Side-chain substitutions in a nanobody against YoeB

The site on YoeB, a putative bacterial mRNA interferase, sets a beta strand beside a helical surface. A binder here has to deal with backbone groups that need hydrogen-bond partners, nonpolar side chains that are better off out of water, and acidic groups that are costly to bury. The binder in this series is a 124-residue nanobody. Every structure and binding outcome described here comes from computation, and none from experiment.

Target sequence: MNNTIFSLQVIEDLTHWSKSEPRLVKKVFELINDIHKHPFEGLGKPEGLKHQYKGFWSRRITDEHRLIYKPVSEKDILVISVHGHYDQ

Starting nanobody: EVQLVESGGGVVQPGGSLRLSCAASGFTVSENHMYWYRQAAGIERELIAAIAYTGIIFYVDSVKGRFTISRDNSENTMYLQMNSLRAEDTGLYYCARNENPGYFVLGARYLKSWGQGTLVTVSS

A model of the two together, with the target as the first chain:
């Protein structure tokens, strides 16, 4: 069985979007399902992150927002961010 | 001491309804992430519904539109309203709480606080 672990900040952001932009919540879960199938390739232009985020990966939610995650075992992923992106 | 007690299971005909209760003690339901799982004979427990402390709700596709999760703070109880029941809904229903309050988890691996289960049988 596959597990997804969300930081509380992610849950708060998804809760906000569920009221204001529910399409983004749908996209986040679409990406999460894809990550469970192939953690390092697929939807959202997967990109491995460097330096202080070594081991984490990014998928595009929108031009403005990224899903930041880390595969923490064969079946489990940790999601730490959905709001904004780090290139700046 | 943390305790979770499920009730409300029973025998019902297809198309019928049941309401399950998960009475909690030792913690406040509305301040925690709470879950409903079910286990049919011969398979692993499967998540069917979850509610994060913020109130965001998740349902698996097989129960969307038929099941409703809710909480009642005055009774410190979580509910699962099950409508339009089908034979495949038969199983032992458990409620659960996340042991790590810093994270929301969709999956059984990290859940250690479980009730004893309440049996739901859908048969004609």
């Amino acid at each position: 069985m596959n597990n997804t672990i969300f930081s509380l900040q992610v849950i708060e952001d998804l809760t906000h979007w569920s009221k204001s932009e529910p399409r983004l919540v749908k996209k986040v879960f679409e990406l999460i399902n894809d990550i469970h199938k192939h953690p390092f390739e697929g939807l959202g232009k997967p990109e491995g992150l460097k330096h202080q985020y070594k081991g984490f990966w990014s998928r595009r939610i929108t031009d403005e927002h990224r899903l930041i995650y880390k595969p923490v075992s064969e079946k489990d992923i940790l999601v730490i961010s959905v709001h904004g992106h780090y290139d700046q | 001491e943390v305790q979770l007690v499920e009730s409300g299971g029973g025998v019902v005909q297809p198309g019928g309804s049941l309401r399950l209760s998960c009475a909690a003690s030792g913690f406040t339901v509305s301040e925690n992430h709470m879950y409903w799982y079910r286990q049919a004979a011969g398979i692993e427990r499967e998540l069917i519904a979850a509610i994060a402390y913020t109130g965001i709700i998740f349902y698996v596709d097989s129960v969307k539109g038929r099941f409703t999760i809710s909480r009642d703070n005055s009774e410190n109880t979580m509910y699962l309203q099950m409508n339009s029941l089908r034979a495949e809904d038969t199983g032992l229903y458990y409620c659960a709480r996340n042991e790590n309050p810093g994270y929301f988890v969709l999956g059984a691996r990290y859940l250690k606080s479980w009730g004893q289960g309440t049996l739901v049988t859908v048969s004609s």

Numbering runs sequentially along each chain and follows no antibody scheme. At the start, the binder's CDR2 loop faces the target helix that carries Ile11, Glu12 and Thr15, while CDR3 lies along the target strand from Asn3 to Phe6. Each mutant is built on and compared with the template, meaning the best design so far.

With Tyr53Ala, the binder is predicted to hold the target less avidly. This CDR2 tyrosine rests against target Leu8 and hydrogen-bonds to Glu12. Alanine has neither the ring nor the hydroxyl, so lost contact is a plausible cause, but the mutant cannot be placed reliably enough to check.

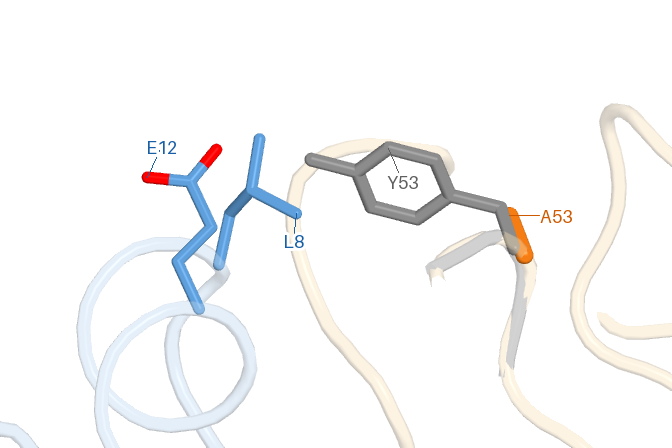
Tyr53Ala beside target Leu8 and Glu12, with the old side chain in gray, the new one in orange and target residues in blue. Throughout, dashed lines are the polar contacts of just the one model drawn; the discussion ignores those that don't recur across predictions.

Computationally, the binder carrying Tyr53Asp compares unfavorably with the template. Again there is no dependable model of the complex. Aspartate removes the nonpolar bulk next to target Leu8 and may also be repelled by Glu12. The starting design remains the template.

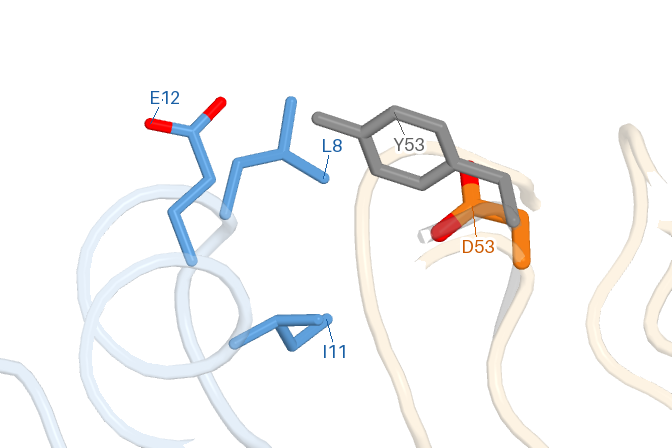
Tyr53Asp with target Leu8, Ile11 and Glu12.

When Ile56Leu is introduced into CDR2, predicted binding improves greatly. Isoleucine contacts target Leu14 and Thr15, and leucine keeps both while also reaching Ile11. The two side chains are isomers, so the gain probably comes from shape: moving the branch one carbon outward seems to fit the helix better. Leu56 is carried forward.

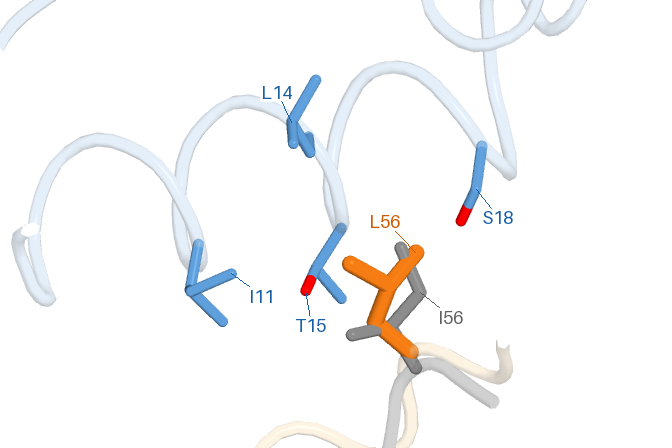
Ile56Leu with target Ile11, Leu14, Thr15 and Ser18.

Modelling Gly102Arg suggests essentially unchanged binding. This CDR3 glycine only grazes target Leu8, and arginine brushes Phe6, Ser7 and Leu8 without settling against them or finding a charged partner. The template keeps glycine.

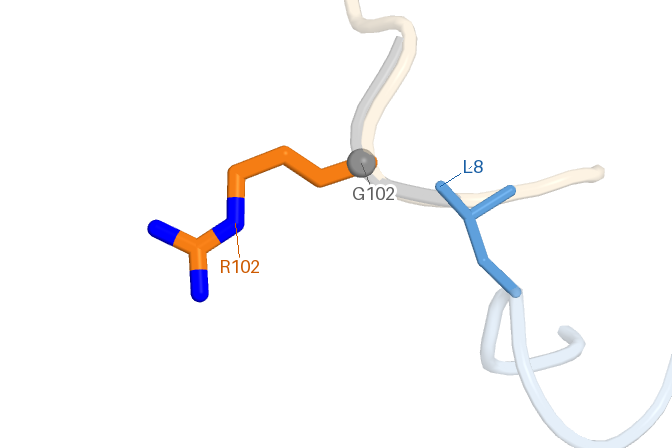
Gly102Arg near target Leu8.

Gly107His sharply weakens predicted affinity. The CDR3 glycine lies just within reach of target Asn2 and Asn3, and the mutant has no trustworthy bound arrangement. There may be too little room for a ring, or the loop may need backbone angles that glycine adopts most easily.

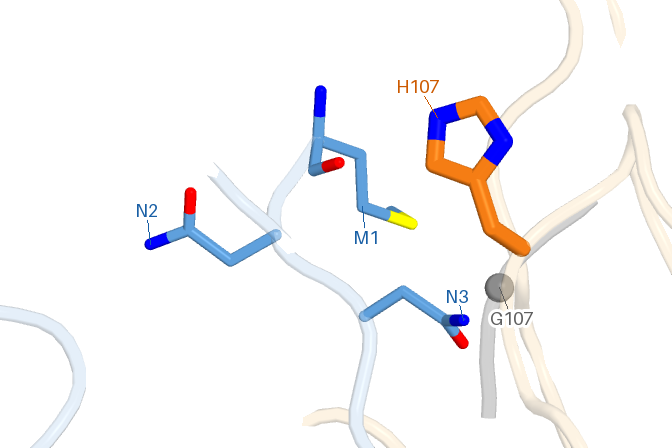
Gly107His with target Met1, Asn2 and Asn3.

The Arg109Asp mutant is classed as affinity-enhancing in the calculation. In CDR3, arginine forms a salt bridge with target Asp76, whereas aspartate sits against Asn3 and hydrogen-bonds to it. An exposed salt bridge is often worth little, and a shorter side chain may cost less to immobilize. Asp109 enters the template.

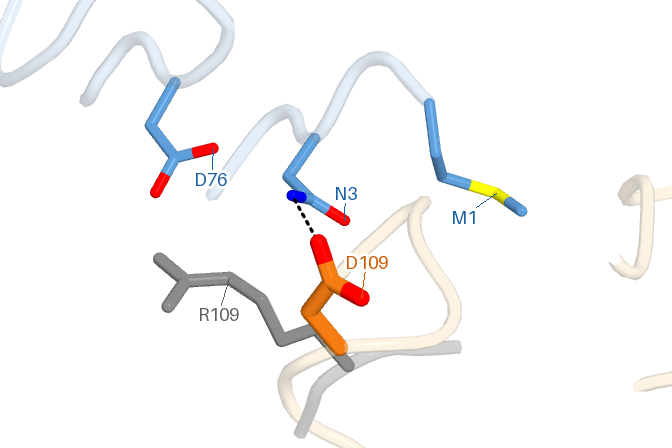
Arg109Asp with target Met1, Asn3 and Asp76.

With Thr54Ser/Leu56Ala/Phe104Met, the binder is expected to bind far less avidly. In the template, Thr54 and Leu56 together cover target Ile11, Leu14 and Thr15, while Phe104 of CDR3 lies against target Phe6 and Ile11. The mutant gives no reliable complex. Trimming two side chains and removing a ring probably depletes this nonpolar cluster, though no single substitution can be blamed.

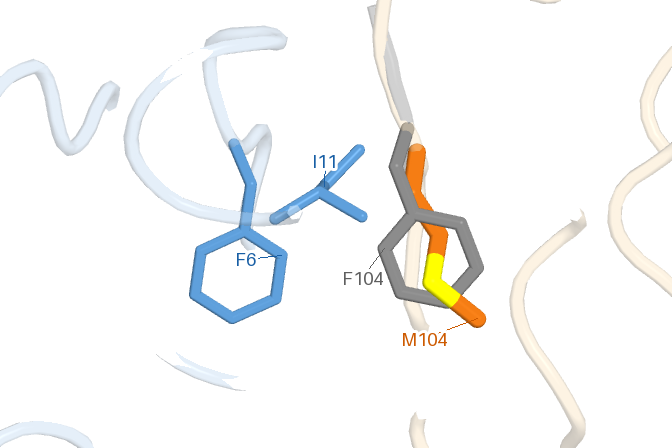
Phe104Met with target Phe6 and Ile11.

Computationally, the Pro101Tyr mutant binds comparably to the template. This CDR3 proline has only a glancing contact with target Leu8, and tyrosine makes no consistent contact, so the added ring apparently goes unused. Proline stays.

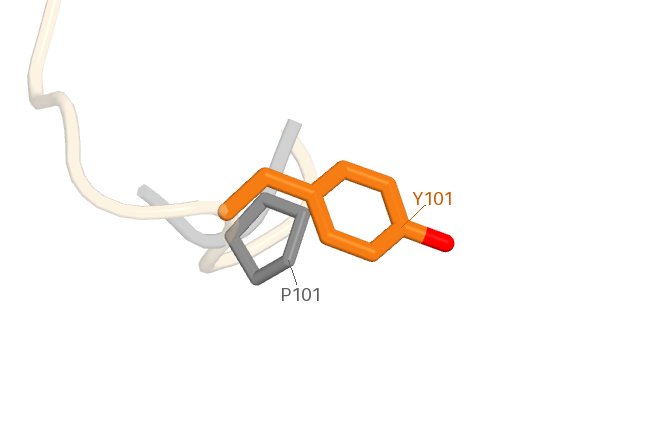
Pro101Tyr, with no target residue close enough to be drawn.

When Gly102Leu is introduced, predicted binding holds steady. Where glycine skims target Leu8, leucine skims both Phe6 and Leu8. A charged and a nonpolar replacement have now each made little difference, which suggests a tolerant position at the rim of the interface. The template is unchanged.

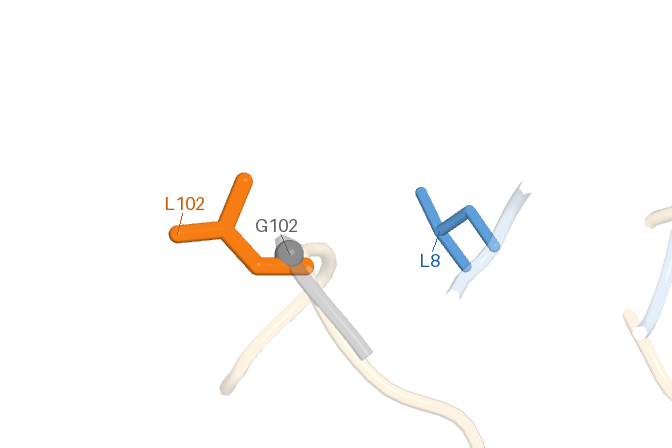
Gly102Leu near target Leu8.

Modelling Thr54Tyr suggests much poorer binding. The CDR2 threonine fits against target Ile11 and Thr15 and hydrogen-bonds to Thr15. Tyrosine still touches Thr15, but gives up that bond and the Ile11 contact to lie against Glu12 and bond there. Binder Tyr53 loses its own bond to Glu12. The ring seems too large for the spot that threonine occupies.

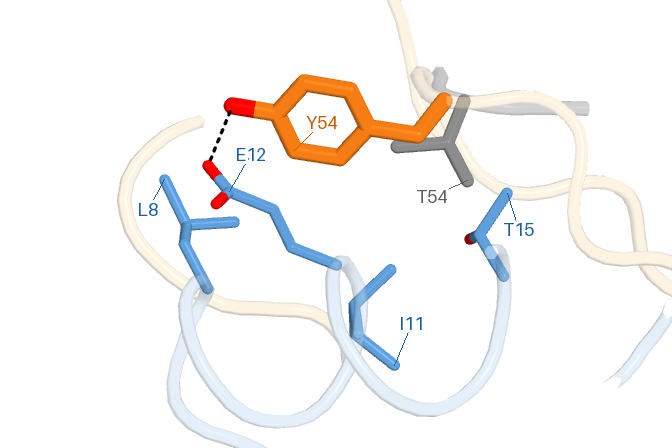
Thr54Tyr with target Leu8, Ile11, Glu12 and Thr15.

Asp109Leu improves predicted affinity. The aspartate's contacts with target Asn3 disappear, and leucine finds no lasting partner. Binder Tyr110 also loses its packing against target Asn3 and Ile5 and its hydrogen bond to Asp76, while binder Tyr103 gains contact with target Leu78. These changes, mostly losses, do not explain the result. Leu109 is carried forward.

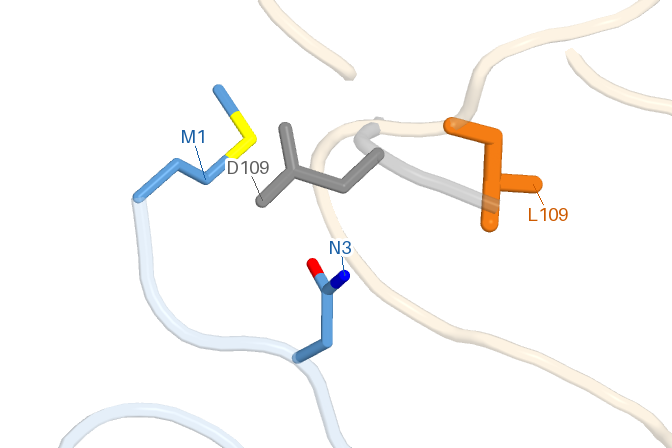
Asp109Leu with target Met1 and Asn3.

The Leu56Gln/Phe58Val/Val105Tyr mutant is computed to be strongly affinity-reducing. In the current template, Leu56 meets target Leu14 and Thr15, Phe58 of CDR2 meets target Phe29, and Val105 of CDR3 meets target Asn3 and Ile5. How the mutant would sit is uncertain. A polar amide on the helix, a shorter reach toward Phe29 and a bulky ring on the strand could each contribute.

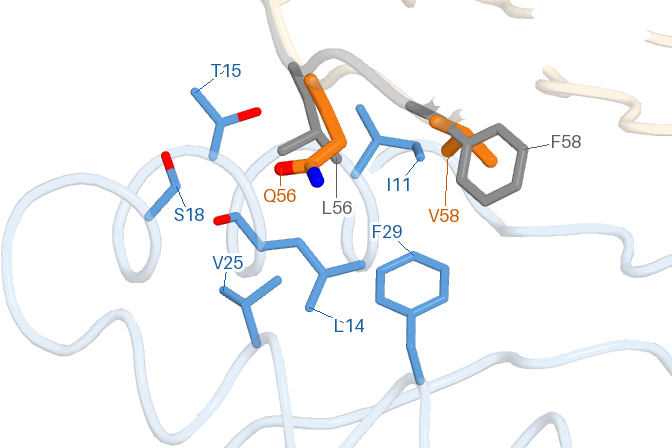
Leu56Gln/Phe58Val with target Ile11, Leu14, Thr15, Ser18, Val25 and Phe29.

With Tyr53Leu/Phe58Ile/Leu109Asp, the binder is predicted to bind more avidly. Leu53 gives up the hydrogen bond to target Glu12 and has no persistent contact, Ile58 keeps the contact with target Phe29, and Asp109 again touches and bonds to target Asn3. Elsewhere, binder Leu56 regains target Ile11, and binder Tyr110 regains Asn3 and Ile5. Binder Tyr103 leaves target Leu78, and the backbone of binder Ala108 loses a bond to Asn3.

All three substitutions enter the template, and the credit cannot be divided among them, particularly since leucine outranks aspartate at 109 when changed alone. The bond from position 53 to Glu12 is evidently dispensable in this combination, so alanine and aspartate may fare poorly there for lack of nonpolar bulk.

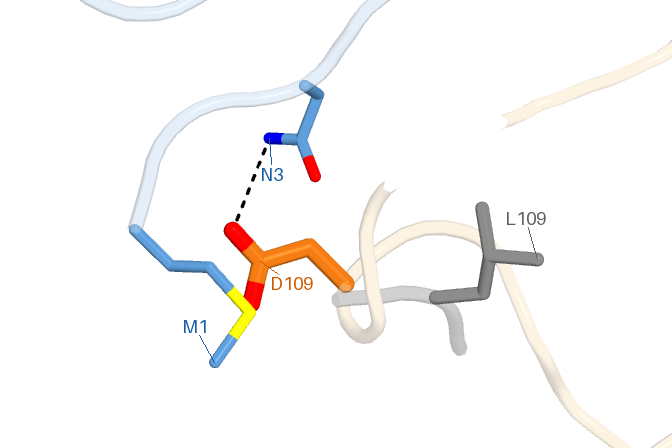
Leu109Asp with target Met1 and Asn3.

Modelling Glu31Lys suggests about the same binding. Neither side chain engages the target consistently from this CDR1 position, which probably explains why even a charge reversal has so little effect. The template keeps glutamate.

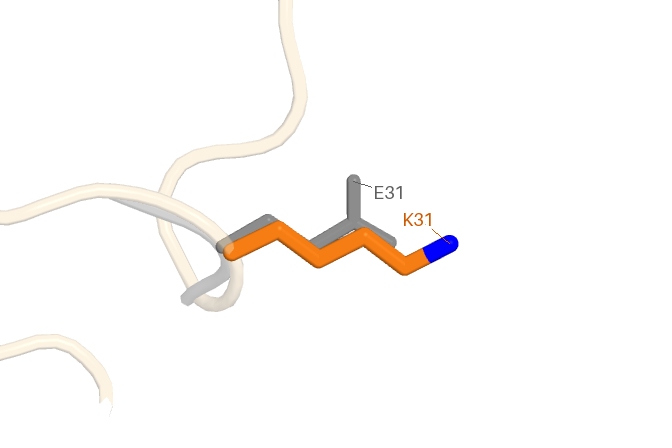
Glu31Lys, with no target residue near enough to be shown.

When Phe104Asn is introduced, predicted binding declines steeply. Asparagine retains the backbone-to-backbone hydrogen bond with target Phe6 and still touches Phe6 and Ile11, so the identity of the partners does not account for the drop. The likely difference is chemical: a small amide covers less nonpolar surface than a phenyl ring and is costly to take out of water.

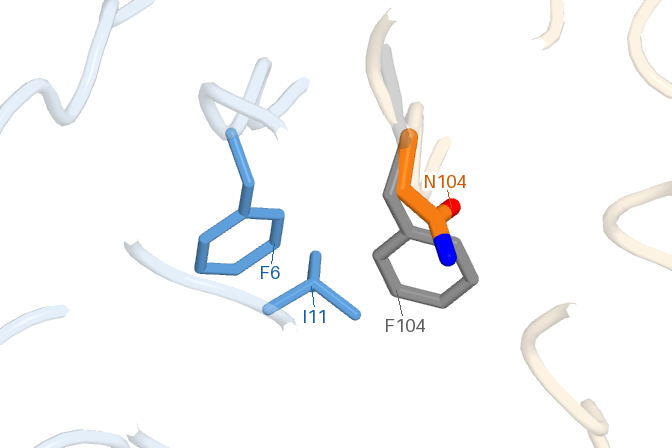
Phe104Asn with target Phe6 and Ile11.

Computationally, the binder carrying Tyr103Trp/Gly107Ser/Asp109Met compares very unfavorably with the template. Tyr103 touches only target Ile5, and tryptophan adds Phe6, Ser7 and Leu78. Ser107 presses against target Asn3 and makes a backbone hydrogen bond to it, and binder Gly102 gains a backbone bond with target Leu8. On the other side, Met109 loses hold of Asn3, binder Leu106 loses target Phe29, and binder Tyr110 loses Ile5.

The new contacts may come at the price of shifting CDR3 out of a better fit. Both mutants that replace Gly107 rank far lower, which casts suspicion on the serine without isolating it.

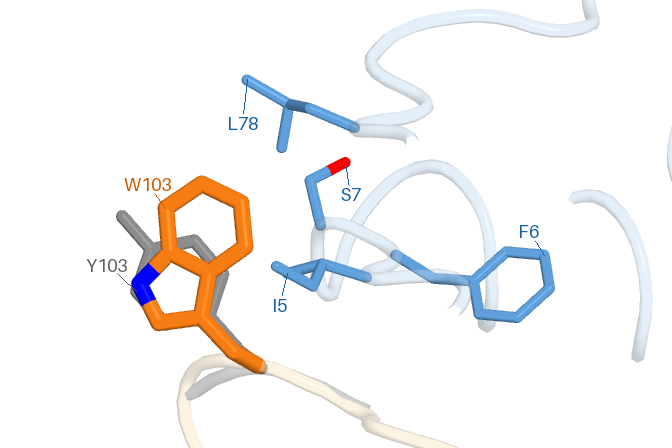
Tyr103Trp with target Ile5, Phe6, Ser7 and Leu78.

Leu106His greatly weakens predicted affinity. This CDR3 leucine pairs its backbone with target Thr4 and lays its side chain against Phe6 and Phe29. Histidine keeps the backbone bond but loses both aromatic neighbors, and a new backbone bond between binder Gly102 and target Leu8 does not compensate. The polar imidazole appears to be a poor match for this hydrophobic patch.

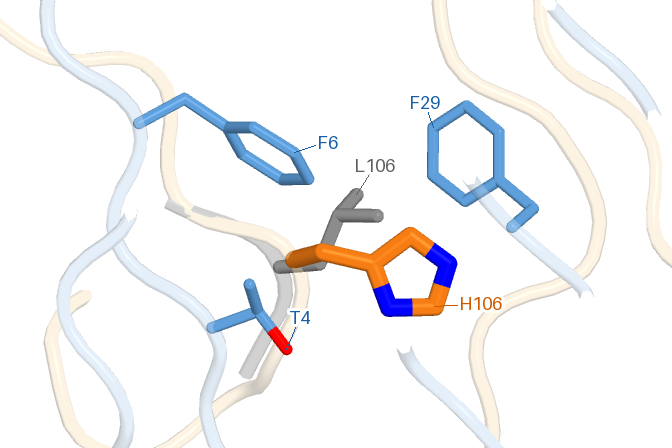
Leu106His with target Thr4, Phe6 and Phe29.

The Thr54Lys mutant is classed by the calculation as strongly affinity-reducing. Threonine here nestles against target Ile11, Glu12 and Thr15 and hydrogen-bonds to Thr15. Lysine makes only faint contact with the three and forms no salt bridge with Glu12. Taken with the tyrosine result, this suggests that the position needs a compact side chain.

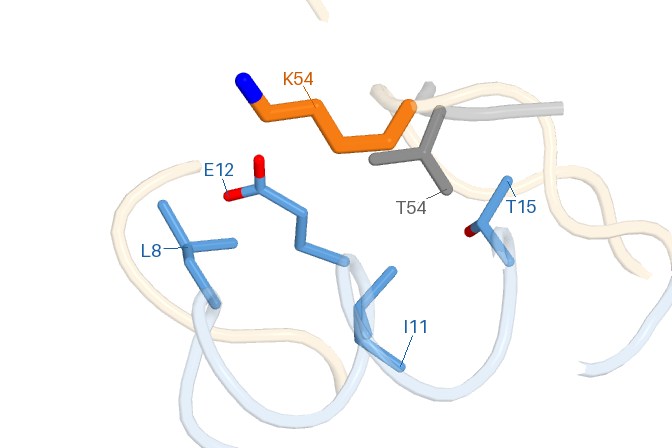
Thr54Lys with target Leu8, Ile11, Glu12 and Thr15.

The best design of the series differs from the start by Tyr53Leu/Ile56Leu/Phe58Ile/Arg109Asp. It is predicted to bind far better than the starting nanobody, and its interface is modelled with confidence.

Final sequence: EVQLVESGGGVVQPGGSLRLSCAASGFTVSENHMYWYRQAAGIERELIAAIALTGLIIYVDSVKGRFTISRDNSENTMYLQMNSLRAEDTGLYYCARNENPGYFVLGADYLKSWGQGTLVTVSS

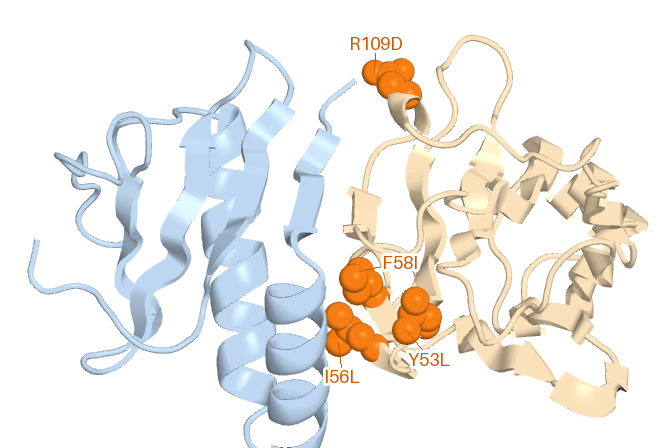
The whole final complex, with the target in pale blue, the binder in pale orange and the side chains that differ from the start as orange spheres.

Along the target strand, the predictions favor a CDR3 that combines backbone pairing with hydrophobic side chains. Binder Phe104 and Leu106 bond to the backbone of target Phe6 and Thr4, respectively, and together cover Phe6, Ile11 and Phe29. Polar replacements at either position fare badly even when the backbone bonds survive. Binder Tyr103, Val105 and Tyr110 gather around target Ile5, with Tyr110 also bonding to Asp76, and framework Glu44 touches target Met1, though none of these is tested alone.

On the helical surface, the predictions favor a compact threonine at binder position 54, hydrogen-bonded to target Thr15, and leucine over isoleucine at 56. The best design also has nonpolar side chains at 53 and 58, the latter against target Phe29. At binder position 109, aspartate and leucine both appear in improved designs, so the arginine salt bridge seems unnecessary.

The changes to avoid, on these predictions, are long or bulky side chains at binder position 54, alanine or aspartate at 53, polar groups at 104 and 106, and histidine at 107, where glycine is the safest choice. The substitutions tried at 31, 101 and 102, which scarcely reach the target or miss it altogether, bring no predicted gain.